# Reading a Nanobody Interface on Ribonuclease VapC

One aspartate, on a helix of the target, is the most distinctive residue of this site: four neighbouring residues in a single binder loop all hydrogen-bond to it. The target is ribonuclease VapC from Actinomycetota, a member of a family known as the toxins of toxin–antitoxin pairs. The binder is a nanobody, numbered here sequentially along its chain. No experiment stands behind what follows: the structures, and every effect on binding, come from a model's predictions.

Target sequence: MIVVDAGAFLEILLAGPAGARVARLVEQDQVAAPHLFDAEVFHRLLRLEKTGGLHRDAVTTGLADLADAPITRYPHGPLFGAARRFASALSGYDALYAALAALLDGVLVTVDARLARTVSEQFGLTVTCVPTSGR

Starting nanobody: EVQLVESGGGLVQAGGSLGLSCSASGLNFRQYFMGWYRQAPGKQREFVARIGAGGSTNYADTVKGRFTISRDNAKNTVYLQMNSLKPEDTAVYYCSSNFYTVFSYWGQGTLVTVSS

Modelled complex:
């Protein structure tokens, strides 16, 4: 069971530097995310469009792929207890991803090295980090 | 090893129907976009139909209303039902699978001939 965050998924969608490595990790497993995942990916695609970093056609394709993605979405309410504990060292958004990984006894997959270190070192969660800059 | 194997090709009269299937192995089928492309003699390979992992479908304008793509995740199989066939549909039909833009695989193709 993989819990994927928005940054890691965008590497796959946009063929970013970590895209192939993230794809190999998640392709072989069942994939989960909290519902906020959809909002985060949506927001970042629209921001890239507005700043000229992504053409309108690519945003349209990315949103269609997001909507069709075979990712099990989870409601936030059952996560609040664990997420509140993780929020002592994480943002509220990141804490919800960590809480889901804990609930599912799964592997958090992220491109954020600081998030990965915090969840593994402070909370003992299993995490795989695929840095976009080779770290 | 990933393998995509098409079947169901053959000769059919114009106005007739034909069903193609593609059996996939060596990949996590439920996570892949599946598709059909075709190549007529002397032409470039062209898009026919695509079905996403979540079941969303997309068709080339030339086949909309006549062709239906579907998938059976339990059998690792994608289908193309072709109705109201025209001689212009004569081509080798290729199955494709994609994990977004990152991994792509192709079948060997199956010949469909539509006679007047």
């Amino acid at each position: 069971m993989i819990v994927v965050d928005a940054g890691a998924f965008l590497e796959i969608l946009l063929a970013g530097p970590a895209g192939a490595r993230v794809a190999r990790l998640v392709e072989q497993d069942q994939v989960a995310a909290p519902h906020l995942f959809d909002a985060e990916v949506f927001h970042r695609l629209l921001r890239l469009e507005k700043t000229g970093g992504l053409h309108r056609d690519a945003v349209t394709t990315g949103l269609a792929d997001l909507a069709d993605a075979p990712i099990t979405r989870y409601p936030h309410g059952p996560l609040f207890g664990a997420a509140r504990r993780f929020a002592s060292a994480l943002s509220g958004y990141d804490a919800l991803y960590a809480a889901l990984a804990a609930l599912l006894d799964g592997v958090l997959v992220t491109v954020d090295a600081r998030l990965a270190r915090t969840v593994s070192e402070q909370f003992g969660l299993t995490v795989t980090c695929v840095p976009t800059s080779g770290r | 090893e990933v393998q995509l194997v098409e079947s169901g090709g053959g000769l059919v009269q114009a106005g007739g129907s034909l069903g193609l299937s593609c059996s996939a192995s060596g990949l996590n089928f439920r996570q892949y976009f599946m598709g059909w492309y075709r190549q007529a003699p002397g032409k470039q390979r062209e898009f026919v139909a695509r079905i996403g992992a979540g079941g969303s479908t997309n068709y080339a304008d030339t086949v909309k209303g006549r062709f239906t793509i579907s998938r059976d995740n339990a059998k690792n199989t994608v289908y193309l039902q072709m109705n109201s066939l025209k001689p212009e549909d004569t081509a080798v039909y290729y199955c494709s699978s994609n994990f977004y833009t990152v991994f792509s695989y192709w079948g060997q193709g199956t010949l469909v001939t539509v006679s007047s």

The aspartate is the target's D68. In the starting design, the binder's A53, G54, G55 and S56, all in CDR2, bond to it through their backbones, and S56 adds a side-chain hydrogen bond. Nearby, the binder's R50 forms a salt bridge with the target's D65, and F33 of CDR1 rests against the same residue. The rest of CDR1 (N28, Q31, Y32) works around the target's E27. CDR3 brings the greasy part: F99, Y100, V102 and F103 cover a helical surface that includes F9, I12, L13, A20 and A23. The target thus offers acidic spots beside a nonpolar patch, and each mutant below tests a piece of that arrangement.

## 1. S56R/Y100F

This mutant joins a CDR2 substitution, S56R, to a CDR3 substitution, Y100F. It is predicted to bind more weakly than the starting design, which remains the running best. S56 held D68 with both backbone and side chain; R56 keeps only the backbone bond and lies against the target's A64. F100 touches the same residues as Y100 did: F9, I12, L13 and D65. The lost side-chain bond at 56 may contribute, but the contacts show no cost for removing the tyrosine hydroxyl, and the pair cannot be separated.

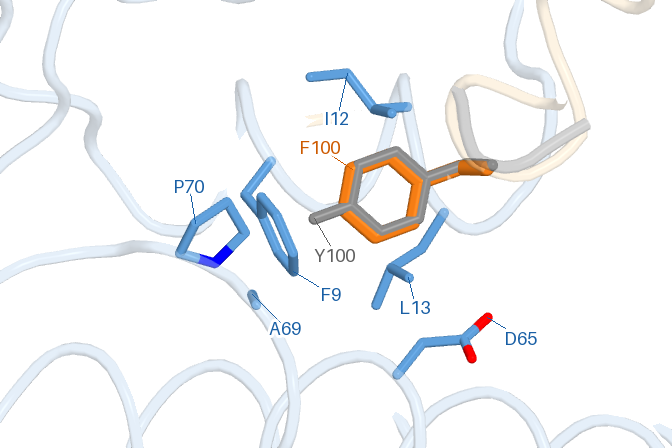
Y100F beside the target's F9, I12, L13 and D65, with the old side chain gray, the new one orange and the target's residues blue. Dashes in these pictures mark polar contacts in a single prediction; the text goes by what most predictions agree on, which may be fewer bonds.

## 2. Q31K/T101R

Here Q31K changes CDR1 and T101R changes CDR3. The mutant comes out ahead in the prediction, and both substitutions are carried forward in a new running best. The side chain of Q31 bonded to the backbones of V26, E27 and D29 and also met P70. K31 keeps the bonds to V26 and D29 and its contact with E27, but gives up the rest. R101, like T101, makes only slight contact, now reaching L13 as well as I12 and A15. N28 loses its backbone bond to E27. Since contacts are lost overall, the gain may owe something to charge: lysine is positive and E27 is negative.

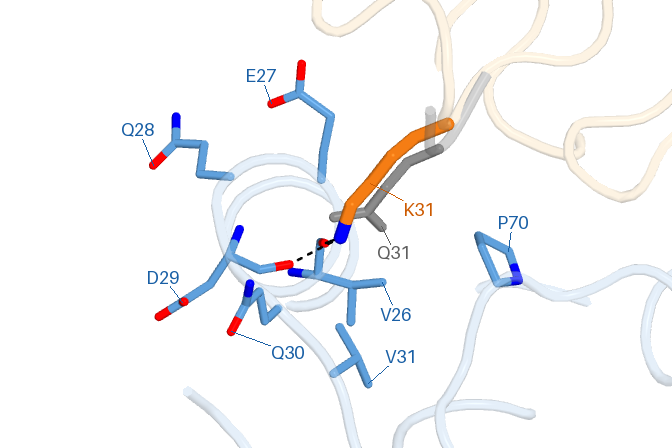
Q31K beside the target's V26, E27, D29 and P70.

## 3. G52H/R101Y

The next mutant places histidine at position 52 in CDR2 and tyrosine at position 101 in CDR3. By the model it is much less likely to bind, so the running best stands. On paper the new side chains look useful, because H52 and Y101 each hydrogen-bond to D65, where G52 and R101 had only glancing contacts. V102 also gains A15. Elsewhere, N28 loses its bond to the backbone of E27, and A53 loses both its backbone bond to D68 and its contact with P70. One inference is that a bulky side chain in place of glycine disturbs its neighbour A53.

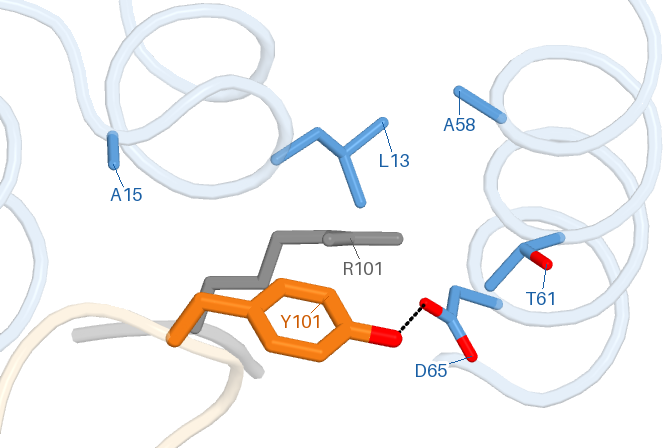
R101Y beside the target's L13, A15, T61 and D65.

## 4. F33R/A53P

F33R alters CDR1 and A53P alters CDR2. Together they are predicted to be beneficial, and both enter the running best. F33 lay against D65; R33 forms a salt bridge with it. P53 keeps the contact with P70 but loses the backbone hydrogen bond to D68, as expected of proline, which has no backbone N–H to give. The likeliest source of the gain is the pairing of opposite charges at D65, though the two substitutions were not tested apart.

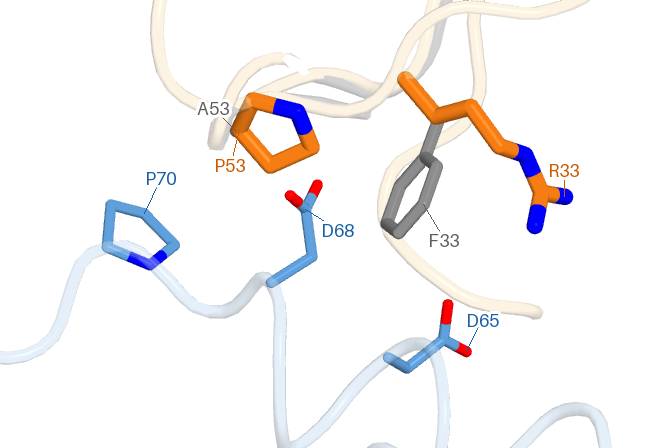
A53P and F33R beside the target's D65, D68 and P70.

## 5. Y32N/F99M

This mutant replaces two aromatic residues, Y32 in CDR1 and F99 in CDR3. It is predicted to be strongly deleterious, and neither substitution is kept. Y32 hydrogen-bonded to E27 and lay against it, while F99 covered A23, V26 and E27. With N32 and M99 the model no longer places the binder with confidence, so there are no new contacts to compare. Both replacements lack an aromatic ring, which may be what this stretch of the target misses; which loss matters more is unknown.

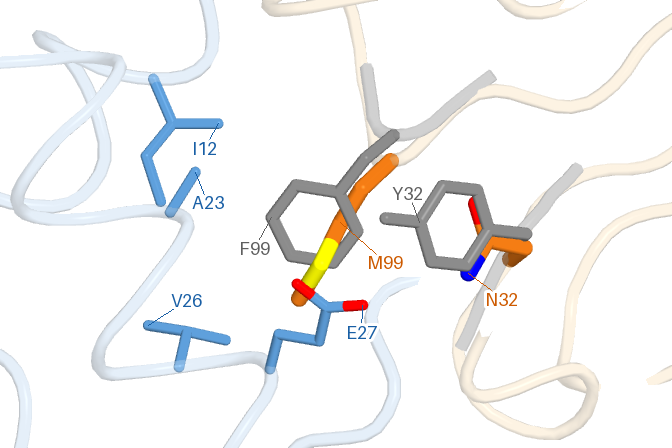
F99M and Y32N beside the target's I12, A23, V26 and E27.

## 6. N28Y/F103I

N28Y falls in CDR1 and F103I near the end of CDR3. The mutant comes out far behind in the prediction, leaving the running best unchanged. N28 used its side chain to bond to the backbone of E27; Y28 instead lies against E27 and the target's Q28. F103 spanned A23 and R24, whereas I103 reaches only R24. Next door, V102 gains A15 but loses I12 and A20. Isoleucine is smaller than phenylalanine and has no ring, so it may fill this spot less well.

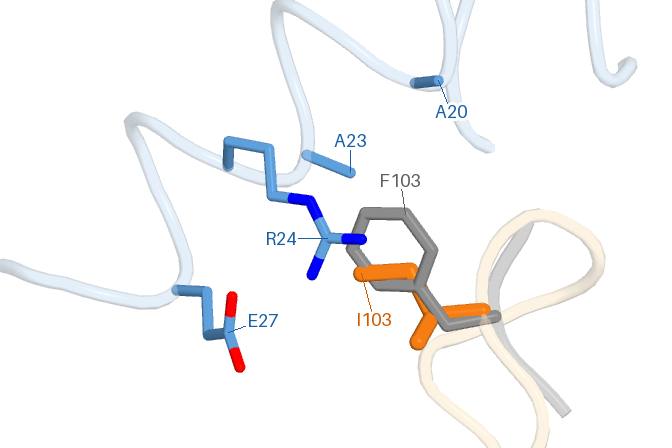
F103I beside the target's A20, A23, R24 and E27.

## 7. L27N/G54H

L27N sits in CDR1, G54H in CDR2. Weaker binding is predicted, and the running best is retained. L27 only grazed E27, and N27 has no lasting contact. The larger change is around D68. H54 bonds to its backbone through the side chain and touches D68 and P70, but the backbone bonds from positions 54, 55 and 56 all disappear. In partial return, N28 now lies against E27 and K31 bonds to that residue's backbone. Histidine's bulk, where glycine had no side chain, plausibly displaces the loop.

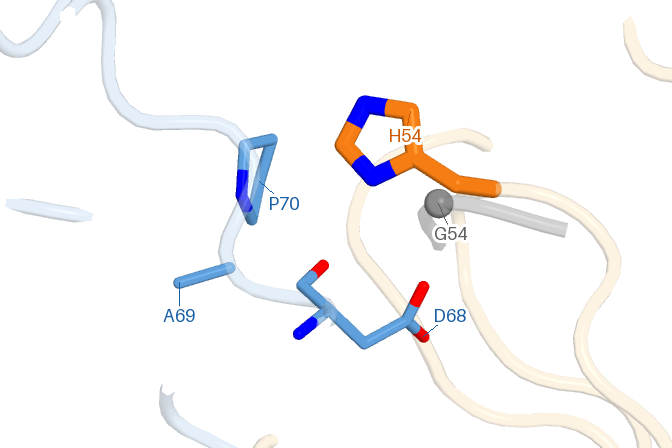
G54H beside the target's D68, A69 and P70.

## 8. R101Y/F103V

Both substitutions are in CDR3: tyrosine at 101 and valine at 103. The model expects much weaker binding, and nothing is carried forward. Y101 gains a hydrogen bond to D65 and a contact with T61, where R101 had only light touches. V103, however, has no lasting contact, so A23 and R24 lose their partner, and V102 lets go of I12 and A20. Valine is probably too small to replace phenylalanine's reach, although R101Y may share the blame.

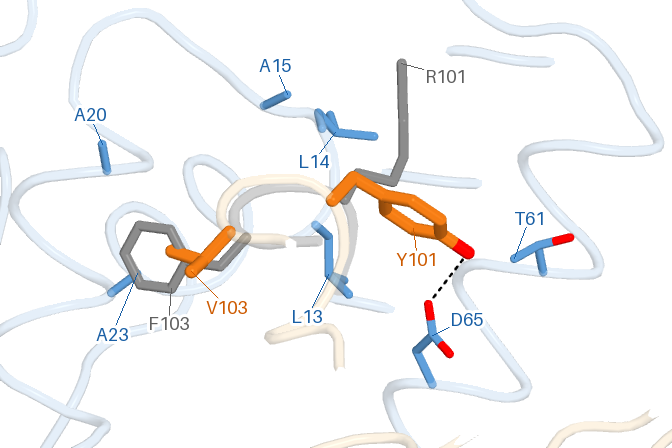
R101Y and F103V beside the target's L13, A15, A23, T61 and D65.

## 9. Y100F/F103N

Y100F now appears with F103N, again within CDR3. The pair is predicted to be highly deleterious, and the running best survives. F100 once more keeps every listed contact of Y100. N103 holds nothing steadily, V102 loses I12 and G19, and P53 leaves P70 while K31 picks it up. Asparagine is small and polar, a poor match for the nonpolar surface that phenylalanine covered, but the share due to Y100F remains open.

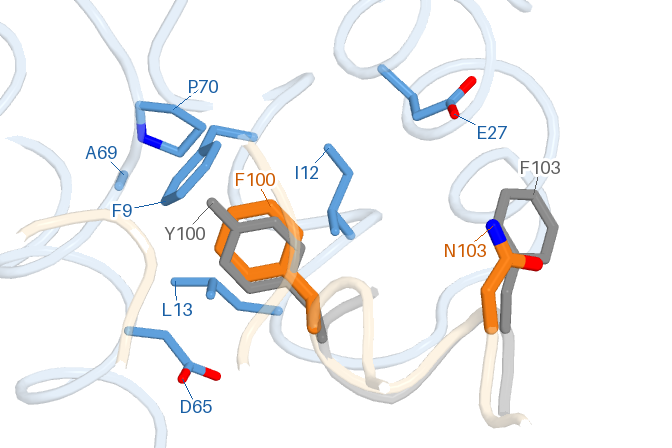
Y100F and F103N beside the target's F9, I12, L13, E27 and D65.

## 10. K31Y/V102H

K31Y changes CDR1 and V102H changes CDR3. The mutant is less likely to bind, by the model, and is set aside. K31 bonded to the backbones of V26 and D29 and lay along E27; Y31 has only P70. H102 gains a side-chain bond to the backbone of I12 and a contact with A15, yet loses its packing against I12 and A20. The salt bridge between R33 and D65 also goes. A polar histidine may suit this largely nonpolar pocket less well than valine.

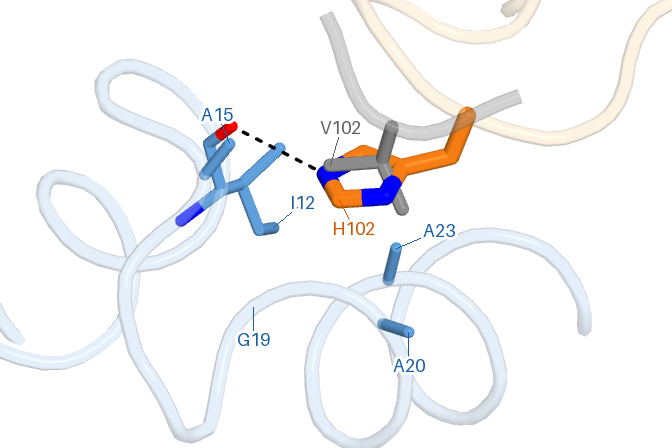
V102H beside the target's I12, A15, G19, A20 and A23.

## 11. G54R/Y100R

Arginine is introduced twice, at 54 in CDR2 and at 100 in CDR3. Binding is predicted to be far weaker, and the running best is untouched. G54 had made two kinds of backbone bond to D68, and Y100 had covered F9, I12, L13 and D65. The model settles on no dependable placement for the mutant, so its contacts cannot be read. A charged side chain among F9, I12 and L13 is a plausible problem, even with the acidic D65 close by.

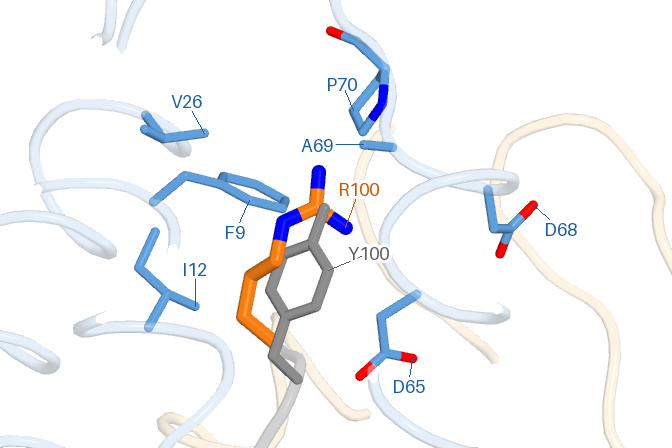
Y100R beside the target's F9, I12, D65 and D68.

## 12. G54S/S56A

Both substitutions are in CDR2, G54S and S56A. The result is predicted to be neutral, so the running best is left as it was. S54 keeps a backbone bond to D68 and adds one from its side chain. A56 loses both of serine's bonds and only brushes D68, and G55 drops its backbone bond, while N28 gains contact with E27. Perhaps the new hydroxyl at 54 makes up for the one removed at 56.

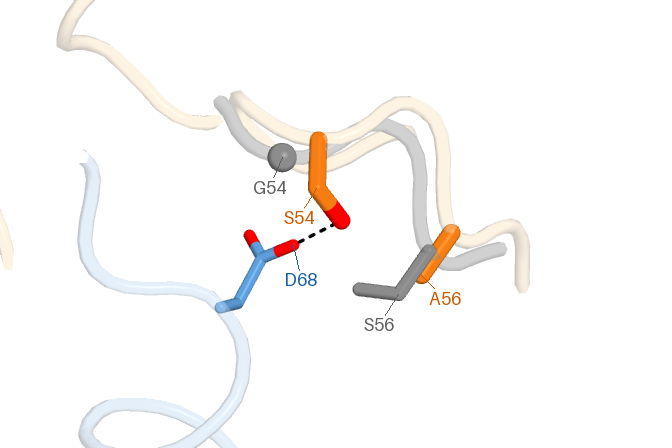
G54S and S56A beside the target's D68.

## 13. V102E/F103L

In CDR3, V102E is combined with F103L. The mutant falls far behind in the prediction and is not adopted. The local contacts do not reveal why: E102 touches the same I12, G19, A20 and A23 as V102, and L103 keeps A23 and R24 while adding E27. At a distance, G54, G55 and S56 lose backbone bonds to D68. A negative charge buried against nonpolar residues is a reasonable suspect.

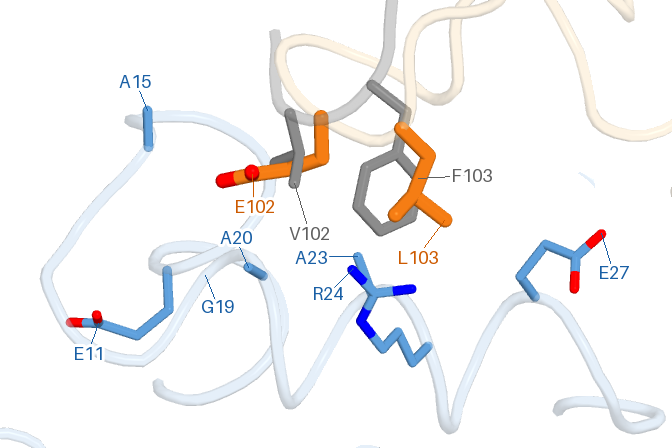
V102E and F103L beside the target's G19, A20, A23, R24 and E27.

## 14. G52R/F103E

G52R lies in CDR2 and F103E in CDR3. This mutant is predicted to bind more weakly, and the running best holds. R52 forms a salt bridge with D65 and leans on D68, but R33 loses its own salt bridge with D65, so one charge pair seems merely to replace another. E103 has no steady contact in place of A23 and R24. V102 exchanges A20 for A15, and G54 loses its backbone-to-backbone bond to D68.

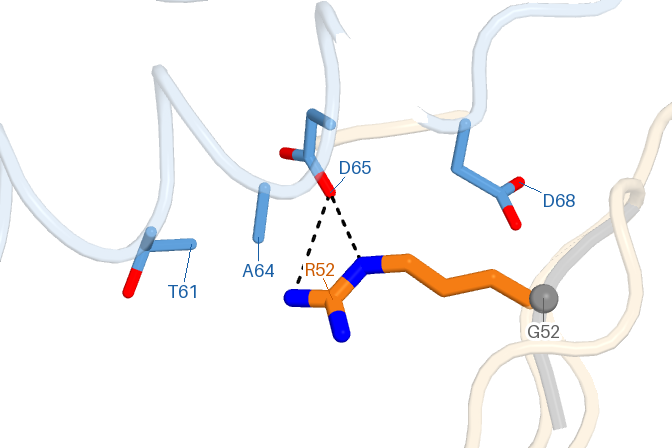
G52R beside the target's T61, A64, D65 and D68.

## 15. S56A/T57I

S56A returns, this time with its CDR2 neighbour T57I. The mutant is predicted to bind more tightly, and both substitutions join the running best. A56 keeps the backbone bond to D68 and rests against it, giving up only serine's side-chain bond. Neither T57 nor I57 touches the target steadily, and R33 loses its salt bridge with D65. The contacts therefore do not explain the gain.

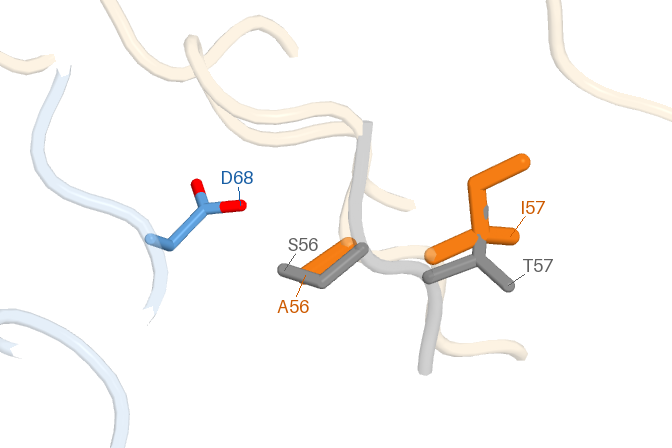
S56A and T57I beside the target's D68.

## 16. K31L/Y100E

K31L alters CDR1 and Y100E alters CDR3. The prediction is strongly deleterious, and the running best does not change. K31 had bonded to the backbones of V26 and D29 and lain against E27; Y100 had covered F9, I12, L13 and D65. No reliable placement emerges for L31 or E100. Glutamate would bring a negative charge towards the equally negative D65, a likely handicap, though losing the lysine may also count.

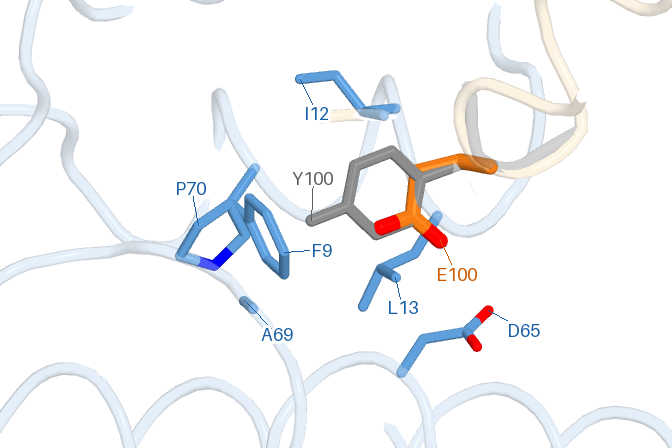
Y100E beside the target's F9, I12, L13 and D65.

## The overall best

The best design is the mutant from trial 15, which carries Q31K, F33R, A53P, S56A, T57I and T101R. It is predicted to bind far more tightly than the starting nanobody.

Final nanobody: EVQLVESGGGLVQAGGSLGLSCSASGLNFRKYRMGWYRQAPGKQREFVARIGPGGAINYADTVKGRFTISRDNAKNTVYLQMNSLKPEDTAVYYCSSNFYRVFSYWGQGTLVTVSS

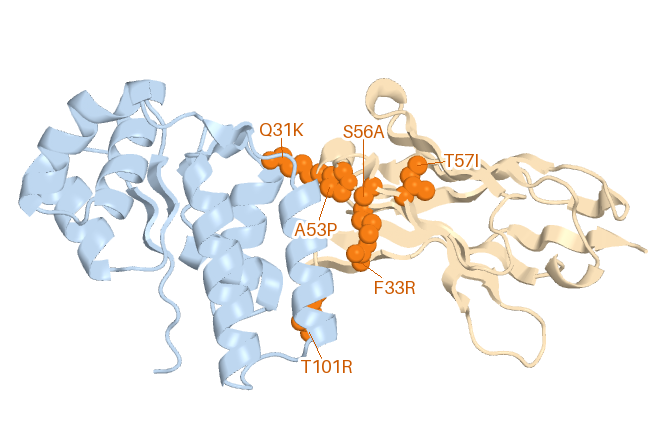
The whole final complex, with the target pale blue, the binder pale orange and the side chains that differ from the start shown as orange spheres.

## What this target wants from a binder

The predictions favor an aromatic, nonpolar CDR3 over the target's helices. At binder position 100, tyrosine facing F9, I12, L13 and D65 outranks arginine, glutamate and even phenylalanine, though always in paired tests. Position 103 favors phenylalanine against A23 and R24: isoleucine, valine, asparagine, leucine and glutamate all came in losing pairs. Position 102 favors a compact nonpolar valine over histidine or glutamate. Keeping the aromatic residues at 32 and 99 also looks prudent, though they were changed only together.

Around D68, the predictions favor a slim CDR2 that bonds through its backbone. Glycine suits position 54; serine there was neutral in combination, while histidine and arginine appeared in losing pairs. Glycine at 52 likewise outranks histidine and arginine, even though both reached D65. Alanine at 56 is acceptable, and proline at 53 came with a gain.

Near E27, lysine at 31 is favored over tyrosine and leucine, and its exchange for glutamine accompanied an improvement. Arginine at 33 also arrived with a gain, but its salt bridge to D65 is absent from the final design, so that contact should not be treated as essential. Above all, the predictions advise against trading nonpolar cover or backbone bonds for one new polar contact: several mutants gained a bond to D65 and still fell behind.